# Designing a minibinder against an Enterococcus DUF86 protein

The target is a DUF86 domain-containing protein from Enterococcus, possibly a single domain of it: MEQKDKFSLTNIVIIIDEIRETVTKLGNSFFSFENDSDYQKSVAFSLTQVGEMIRHNLSDELKEKYADISWDHYRLFRNDLVHAYNTIDLKEIWYFVQNDLKPLEEYIRYILVEEQGR

The starting binder has 92 residues: GDDDDEEVARLNDMFNALNEEFIALVEAAIGDPDEELPLSELRELNAAAQKRAFRNIVRANGGSAEGLRNFPDMMQSMLAETLREELEEAQQ

Modelled complex:
């Protein structure tokens, strides 16, 4: 695994953990998220960052080797955030936070362990 | 395509700068390529990278709210906080 891939994967894990901490601090409910625009902006920025890192900063070789997750799922959601932010349903963002971040983090941690000492 | 949008380009440039700042800080913190830093230290380095990247944007755009207006909405809370910090430092 390229060193840049290792650092980018590590950074994605950190960003996901920060989203979880934000959710805990500001309120783990759609009601809290729906009613706090700074909360919405922070989460949208971090999700967009994750998707862009997957699109641009992870090598094609890495994504081909570790294909048990749909990398395109995260990239395409980033596209929705970037191009349809003003029209995207906040429930779609909230659902993504609640359901799609844990599988990504768990698989990335698996990759980092698998590539360790190699 | 989507990459021709100036707002999208600003976001992508910011994300690349954040990634590069983080990598540089991690590389400076480790002496051995095989060394693993604890998550708490990696979080601190990521926070430092973010602070540096946003500070650079604020300074490059005149250190003013006017210069920051055209940045994407999802960046505005952090830009505003960074600007307040820069203005407070300047008044000391």
């Amino acid at each position: 695994m390229e060193q840049k891939d290792k650092f980018s994967l590590t950074n994605i894990v950190i960003i996901i953990d920060e989203i979880r901490e934000t959710v805990t601090k500001l309120g783990n409910s759609f009601f809290s998220f729906e009613n706090d625009s700074d909360y919405q902006k922070s989460v949208a920025f971090s999700l967009t960052q994750v998707g862009e890192m997957i699109r641009h900063n992870l090598s094609d070789e890495l994504k081909e080797k570790y294909a048990d997750i749909s990398w395109d799922h995260y990239r395409l959601f980033r596209n929705d955030l970037v191009h349809a932010y003003n029209t995207i349903d906040l429930k779609e963002i909230w659902y993504f936070v609640q359901n799609d971040l844990k599988p990504l983090e768990e698989y990335i941690r698996y990759i980092l362990v698998e590539e360790q000492g190699r | 395509g989507d990459d021709d949008d100036e707002e999208v380009a600003r976001l992508n440039d910011m994300f690349n700068a954040l990634n590069e700042e983080f990598i540089a800080l991690v590389e400076a913190a480790i002496g051995d390529p095989d060394e693993e830093l604890p998550l708490s230290e990696l979080r601190e380095l990521n926070a430092a990278a973010q602070k540096r990247a946003f500070r650079n944007i604020v300074r490059a755009n005149g250190g003013s709210a006017e210069g920051l207006r055209n940045f994407p909405d999802m960046m505005q809370s952090m830009l505003a906080e960074t600007l307040r910090e820069e203005l407070e430092e300047a008044q000391q």

The site is mostly helical. Binder helices 1, 2 and 4 converge on target Phe45, while helix 1 also runs past target Phe7, Ile14 and Val82. All structures and effects here come from computation, not experiment. Each round mutates the parent, the best design so far, and is judged against it.

## Round 1: L18M + E27D

In helix 1, Leu18 packs on target Phe45 and Glu27 on target Phe7. What do two conservative swaps do?

Result: The ranking is essentially unchanged, so the parent stays. Met18 keeps the Phe45 contact, while Asp27 only grazes target Gln3, suggesting that Glu27's packing contributes little.

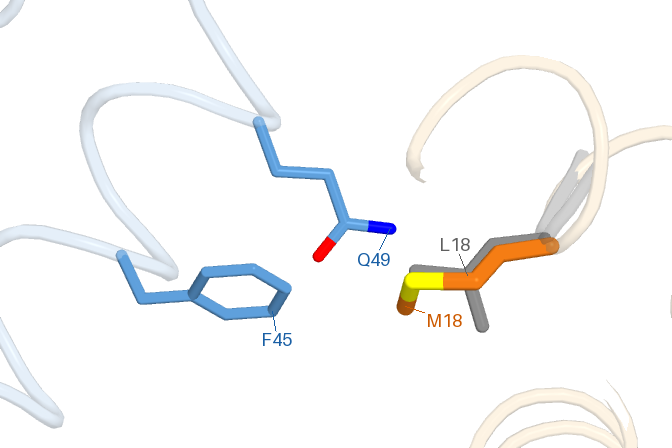
L18M near target Phe45 and Gln49, with the old side chain gray, the new one orange and target residues blue. Dashes in these pictures mark polar contacts in a single prediction; a bond that most other predictions lack is treated as absent in the text.

## Round 2: F15I + R43M

Phe15 in helix 1 lies against target Phe45, Thr48, Gln49 and Glu52. Arg43 in helix 2 forms salt bridges with target Asp17 and Glu21. Can aliphatic side chains substitute?

Result: The variant ranks worse. Ile15 keeps the same neighbors, and Met43 trades the salt bridges for packing on target Ile14. Either the lost ring or the lost charge could be responsible.

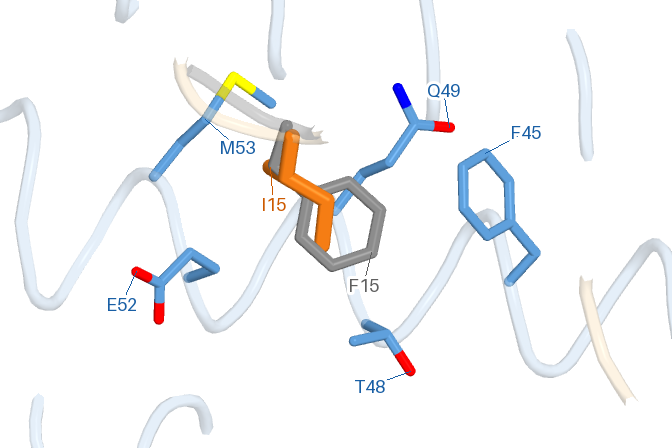
F15I with target Phe45, Thr48, Gln49, Glu52 and Met53.

## Round 3: D73L + M78D

In helix 4, Asp73 pairs with target Lys41 and Met78 packs on target Phe45. What if the charge moves from 73 to 78?

Result: The pair is computed to be strongly unfavorable. Leu73 reaches target Thr48, but the salt bridge is gone and Asp78 finds no lasting partner. A carboxylate probably suits the greasy surroundings of Phe45 poorly.

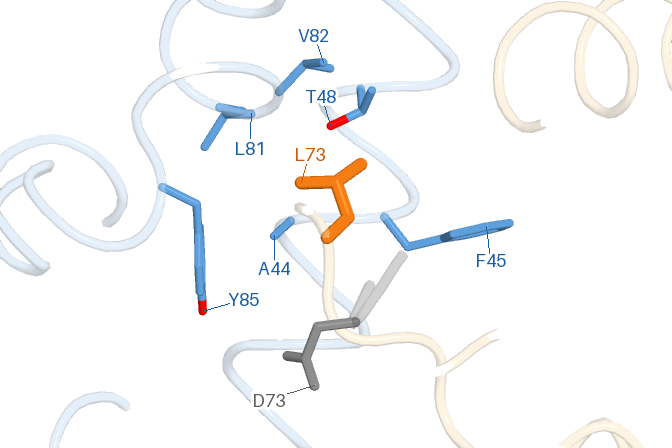
D73L near target Phe45, Thr48 and Tyr85, with the old binder laid onto the new pose.

## Round 4: I30V + E36S

Both positions are in a loop, where Ile30 brushes target Phe7 and Glu36 hydrogen-bonds to target Gln116. Does shortening them matter?

Result: The design ranks level with the parent, which is kept. Neither new residue holds a contact, so these peripheral interactions appear dispensable here.

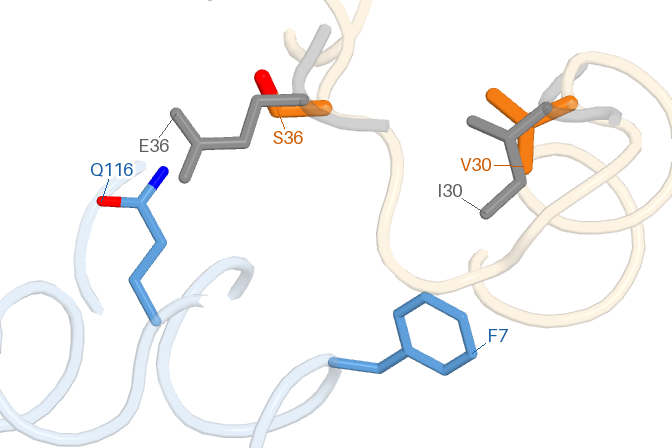
I30V and E36S with target Phe7 and Gln116.

## Round 5: N12F + E20Q

In helix 1, Asn12 packs on target Glu52 and hydrogen-bonds to target Arg78, while Glu20 skims target Lys4. How do a ring and a neutral amide fare?

Result: The variant ranks better and becomes the parent. Phe12 packs on target Glu52, Arg78 and Val82, whereas Gln20 makes no persistent contact. Covering valine and the carbon stems of charged residues plausibly outweighs the lost hydrogen bond, though neither mutation is tested alone.

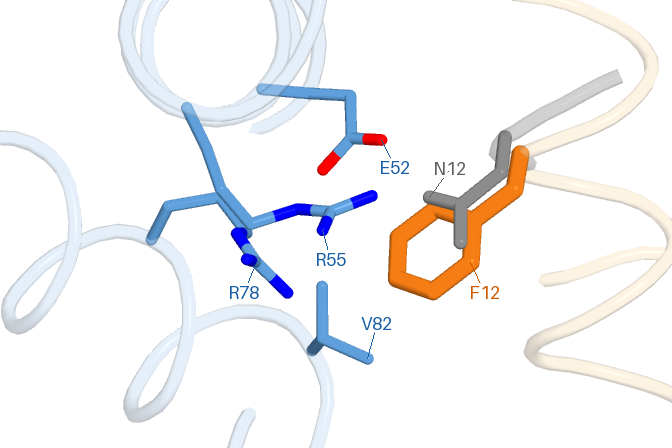
N12F with target Glu52, Arg55, Arg78 and Val82.

## Round 6: L39P + Q50V

In helix 2, Leu39 rests on target Ile14 and Gln50 just reaches target Phe45. What follows from proline and valine?

Result: The design ranks far worse, with no reliably predicted binding arrangement. Proline lacks a backbone NH and valine is a modest helix former, so helix 2 may be disturbed.

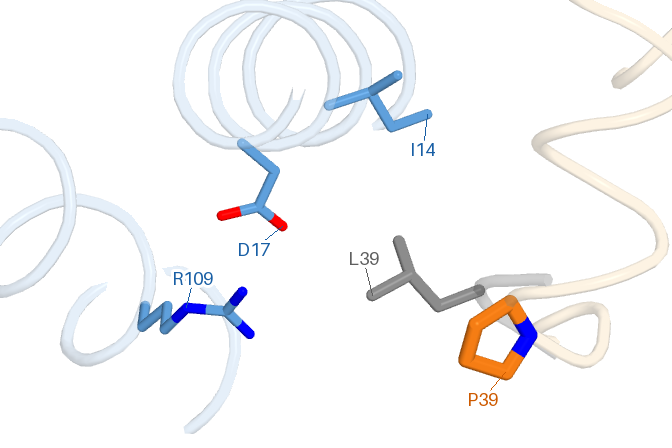
L39P laid onto the parent's pose, with target Ile14, Asp17 and Arg109.

## Round 7: E27P + R43Q

Glu27 packs on target Phe7. Arg43 touches target Ile14 and pairs with target Asp17 and Glu21. How does the complex respond?

Result: These mutations are predicted to destabilize it severely, and the binder's placement becomes uncertain. Proline may distort helix 1, and glutamine cannot form salt bridges.

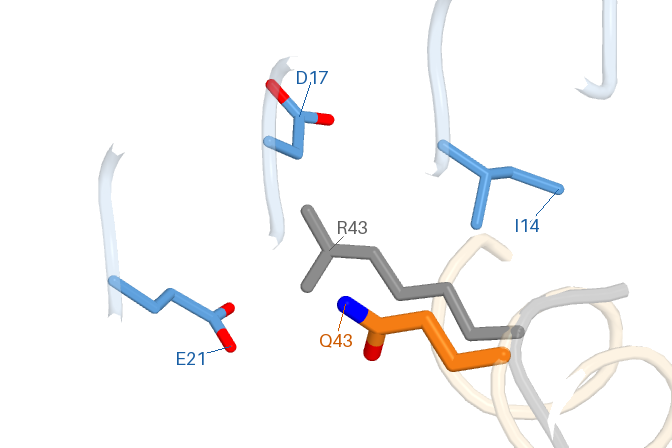
R43Q laid onto the parent's pose, with target Ile14, Asp17 and Glu21.

## Round 8: L18N + E27Y

Leu18 contacts target Phe45, and Glu27 target Phe7. What happens when the first turns polar and the second aromatic?

Result: The variant ranks much worse. Tyr27 packs on target Gln3 and Phe7, but Asn18 and binder Met14 both lose Phe45. Since methionine was tolerated at 18, that position likely needs a nonpolar side chain.

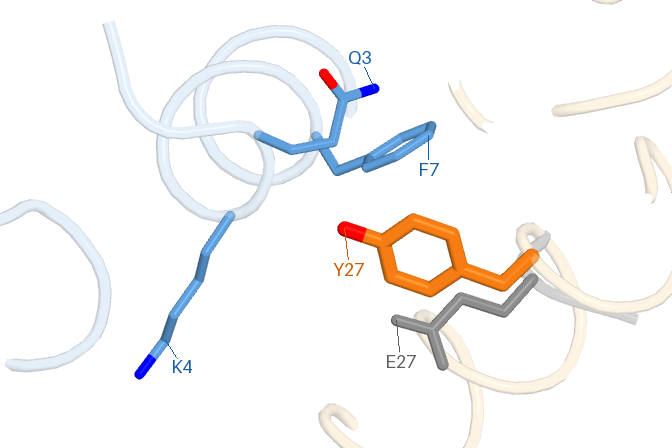
E27Y with target Gln3, Lys4 and Phe7.

## Round 9: F15L + E36D

Phe15 covers target Phe45, Thr48, Gln49 and Glu52, and in this parent Glu36 pairs with target Lys6. Will smaller relatives serve?

Result: The computed effect is strongly unfavorable. Both new residues keep their partners, although binder Phe22 loses target Ile14 and binder Met74 loses target Thr48. The contacts do not readily explain so large a drop.

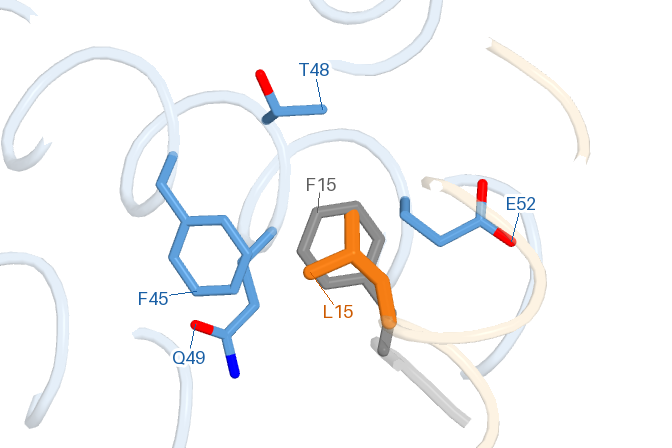
F15L with target Phe45, Thr48, Gln49 and Glu52.

## Round 10: M14R + I23T

In helix 1, Met14 packs on target Phe45 and Ile23 on target Phe7. Can polar residues take their places?

Result: The design ranks far below the parent and yields no dependable model of the complex. Both target rings probably prefer hydrophobic partners, and arginine may bring charge into a sheltered spot.

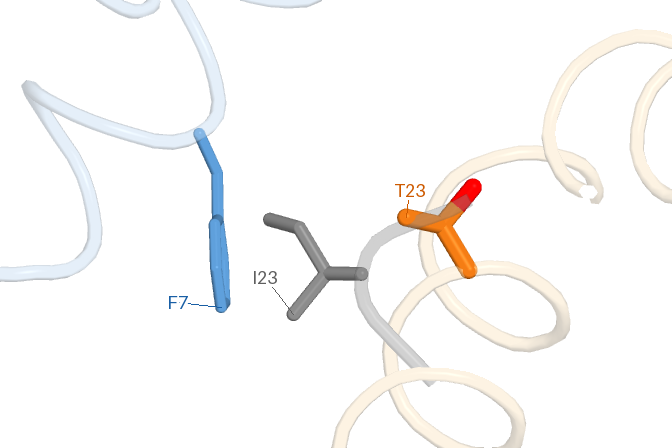
I23T laid onto the parent's pose, beside target Phe7.

## Round 11: F22L + L39H

Phe22 in helix 1 packs on target Asn11 and Ile14, and Leu39 also meets Ile14. What do leucine and histidine bring?

Result: The pair is predicted to destabilize the complex greatly. Leu22 only grazes target Asn11 and Gln49, while His39 hydrogen-bonds to target Asp17. That bond seems poor compensation for uncovering Ile14, and binder Leu11 and Met14 also leave target Phe45.

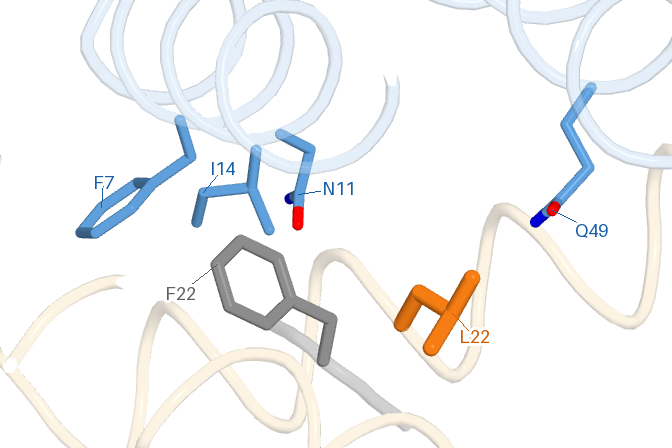
F22L with target Phe7, Asn11, Ile14 and Gln49.

## Round 12: E27Y + F54R

Glu27 lies on target Phe7, and Phe54 in helix 2 on target Phe45. What if one position gains a ring and the other loses one?

Result: The variant ranks far worse. Tyr27 again packs on target Gln3 and Phe7, but Arg54 has no stable partner and binder Asp73 loses target Lys41. Weaker packing around Phe45 is plausible, though Tyr27, shared with round 8, may contribute.

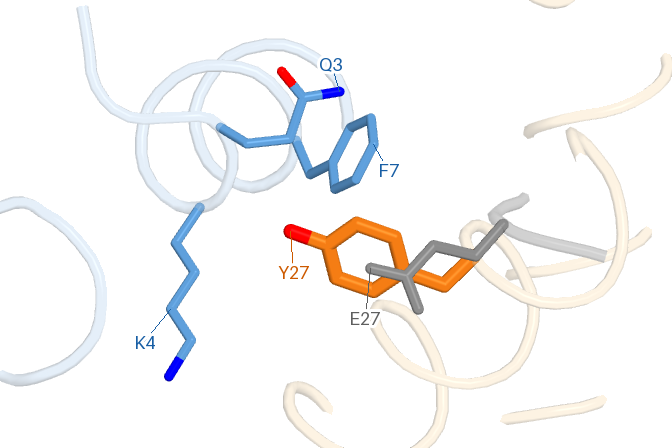
E27Y with target Gln3, Lys4 and Phe7.

## Round 13: F15A + N46K

Phe15 spans target Phe45, Thr48, Gln49 and Glu52, while Asn46 in helix 2 packs on target Ile14. How does trimming one and charging the other work out?

Result: The combination is computed to be highly unfavorable. Lys46 gains a salt bridge with target Glu18 and wider packing, but Ala15 no longer reaches Phe45, probably leaving a gap.

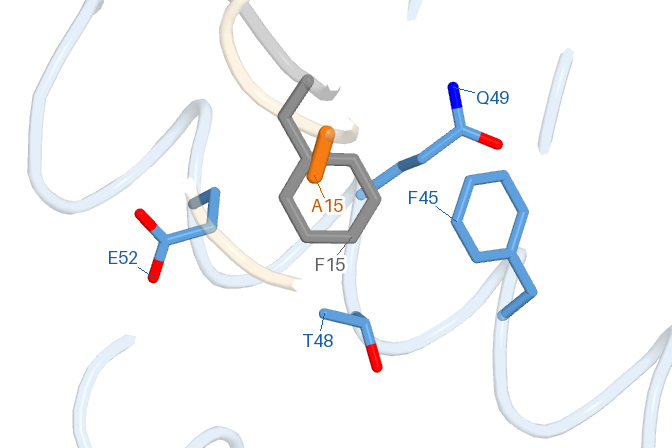
F15A with target Phe45, Thr48, Gln49 and Glu52.

## Round 14: F15L + N46K

The same contacts are at stake: Phe15 on the target's Phe45 patch and Asn46 on target Ile14. What happens with leucine at 15?

Result: The design ranks worse than the parent, though by less than in round 13. Leu15 retains Phe45, and Lys46 again pairs with target Glu18. These two variants differ only at 15, so leucine outperforms alanine there, presumably by filling more space.

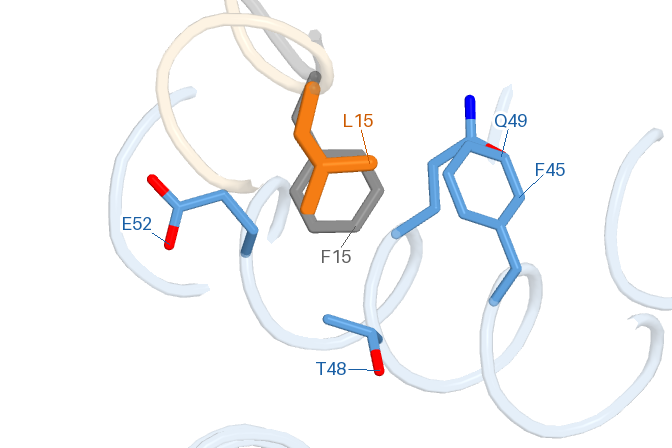
F15L with target Phe45, Thr48, Gln49 and Glu52.

## Round 15: E36G + M75I

Glu36 pairs with target Lys6, and Met75 in helix 4 packs on target Phe45. Are glycine and isoleucine accommodated?

Result: Marked destabilization of the complex is predicted. Gly36 loses the salt bridge. Ile75 still touches Phe45, but binder Leu11, Asp73 and Met74 each shed packing. Serine at 36 was tolerated earlier, so branching at 75 or a looser loop may be the cause.

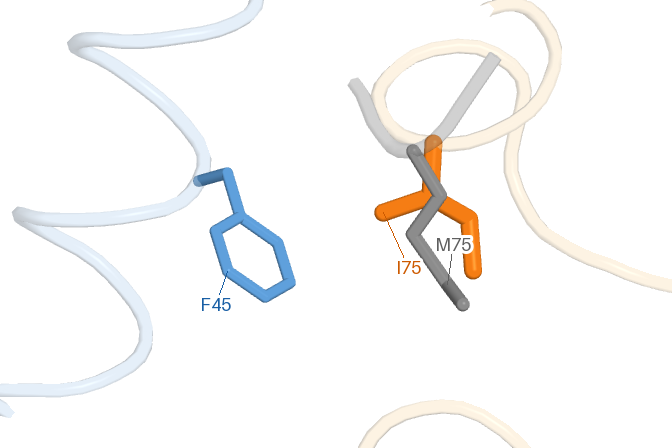
M75I beside target Phe45.

## Round 16: F15S + M74Y

Phe15 and helix 4's Met74 both contact target Phe45 and Thr48, with Met74 also on target Ala44 and Tyr85. What if the aromatic ring moves from 15 to 74?

Result: The variant ranks much worse. Tyr74 hydrogen-bonds to Thr48 and adds target Lys41, but Ser15 keeps only target Glu52. As with alanine, a small residue at 15 probably leaves Phe45 poorly covered.

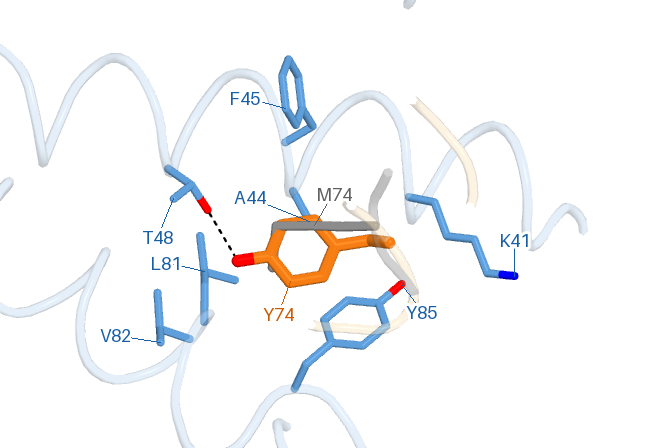
M74Y with target Lys41, Ala44, Phe45, Thr48 and Tyr85.

## Round 17: L11I + F54Y

Leu11 in helix 1 and Phe54 both pack on target Phe45. How much do an isomer and an added hydroxyl matter?

Result: Together they are computed to be very unfavorable. Ile11 merely brushes target Thr48, and Tyr54 hardly meets Phe45. This cluster seems to demand precise shapes.

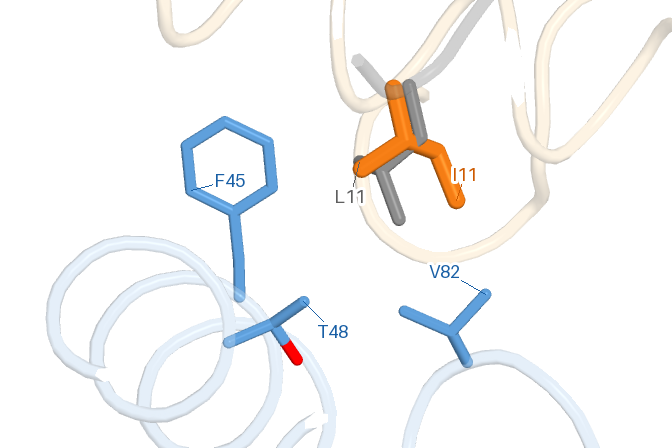
L11I with target Phe45, Thr48 and Val82.

## Round 18: V8I + N19F

In helix 1, Val8 packs on target Val82, while Asn19 lightly touches target Ser8, Asn11, Met53 and Asn57. What does extra hydrophobic bulk do?

Result: The pair is predicted to stabilize the complex, and this design becomes the parent. Ile8 stays on Val82, and Phe19 packs on target Lys4, Phe7, Ser8, Met53 and Asn57. The ring likely fills an underused hollow, though Ile8 may also help.

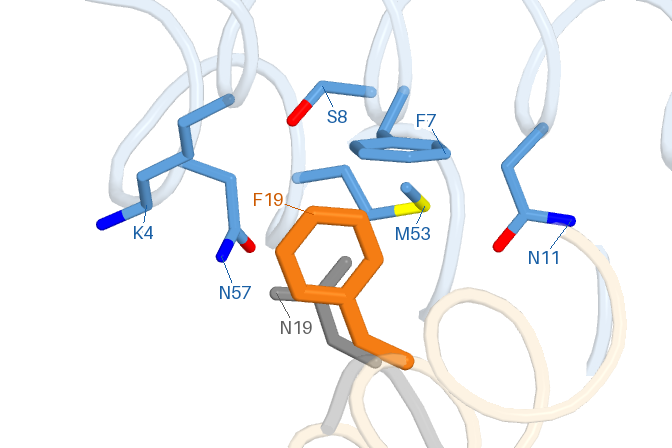
N19F with target Lys4, Phe7, Ser8, Asn11, Met53 and Asn57.

## Round 19: F12N + F19E

Phe12 covers target Glu52, Arg78 and Val82, and Phe19 sits among target Phe7, Met53 and their neighbors. How do polar replacements compare?

Result: The variant ranks worse, so the parent stands. Asn12 only skims Glu52 and Arg78, while Glu19 hydrogen-bonds to target Ser8 and Asn57. This supports aromatic packing without separating the two positions.

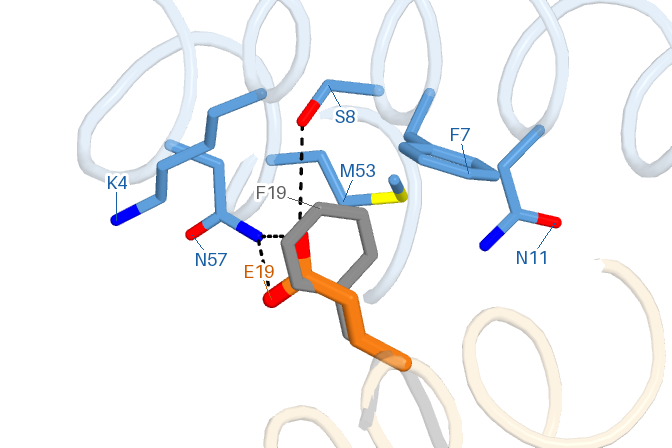
F19E with target Lys4, Phe7, Ser8, Asn11, Met53 and Asn57.

## What this target wants

The best design, from round 18, carries V8I + N12F + N19F + E20Q and ranks far better than the start, with a confidently predicted interface.

Its sequence is: GDDDDEEIARLFDMFNALFQEFIALVEAAIGDPDEELPLSELRELNAAAQKRAFRNIVRANGGSAEGLRNFPDMMQSMLAETLREELEEAQQ

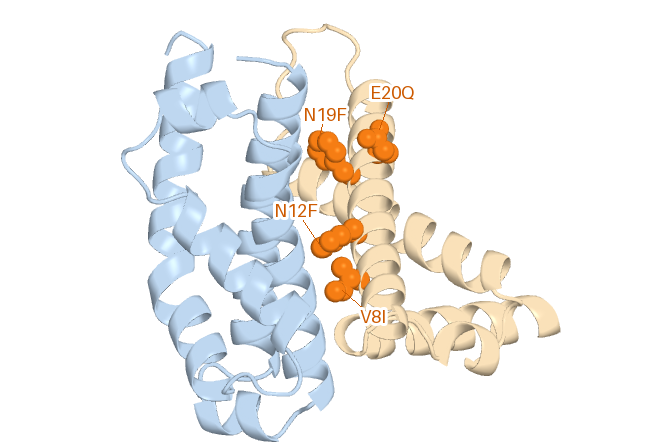
The final complex, with the target pale blue, the binder pale orange and side chains that differ from the start as orange spheres.

The predictions favor a close-fitting hydrophobic cluster around target Phe45, built from binder Leu11, Met14, Phe15, Leu18, Phe54, Met74 and Met75, with methionine tolerated at 18. They also favor rings along helix 1: Phe12 against target Arg78 and Val82, Phe19 against target Phe7 and Met53, and Phe22 against target Ile14. Nonpolar residues at binder positions 8, 23 and 26 extend this face.

At the rim, the favored designs keep binder Arg43 near target Glu21 and binder Asp73 near target Lys41. Because mutations come in pairs, individual roles remain inferences. The predictions argue against shrinking Phe15, placing polar groups or differently branched side chains around target Phe45, putting proline in the helices, and trading packing for an isolated hydrogen bond.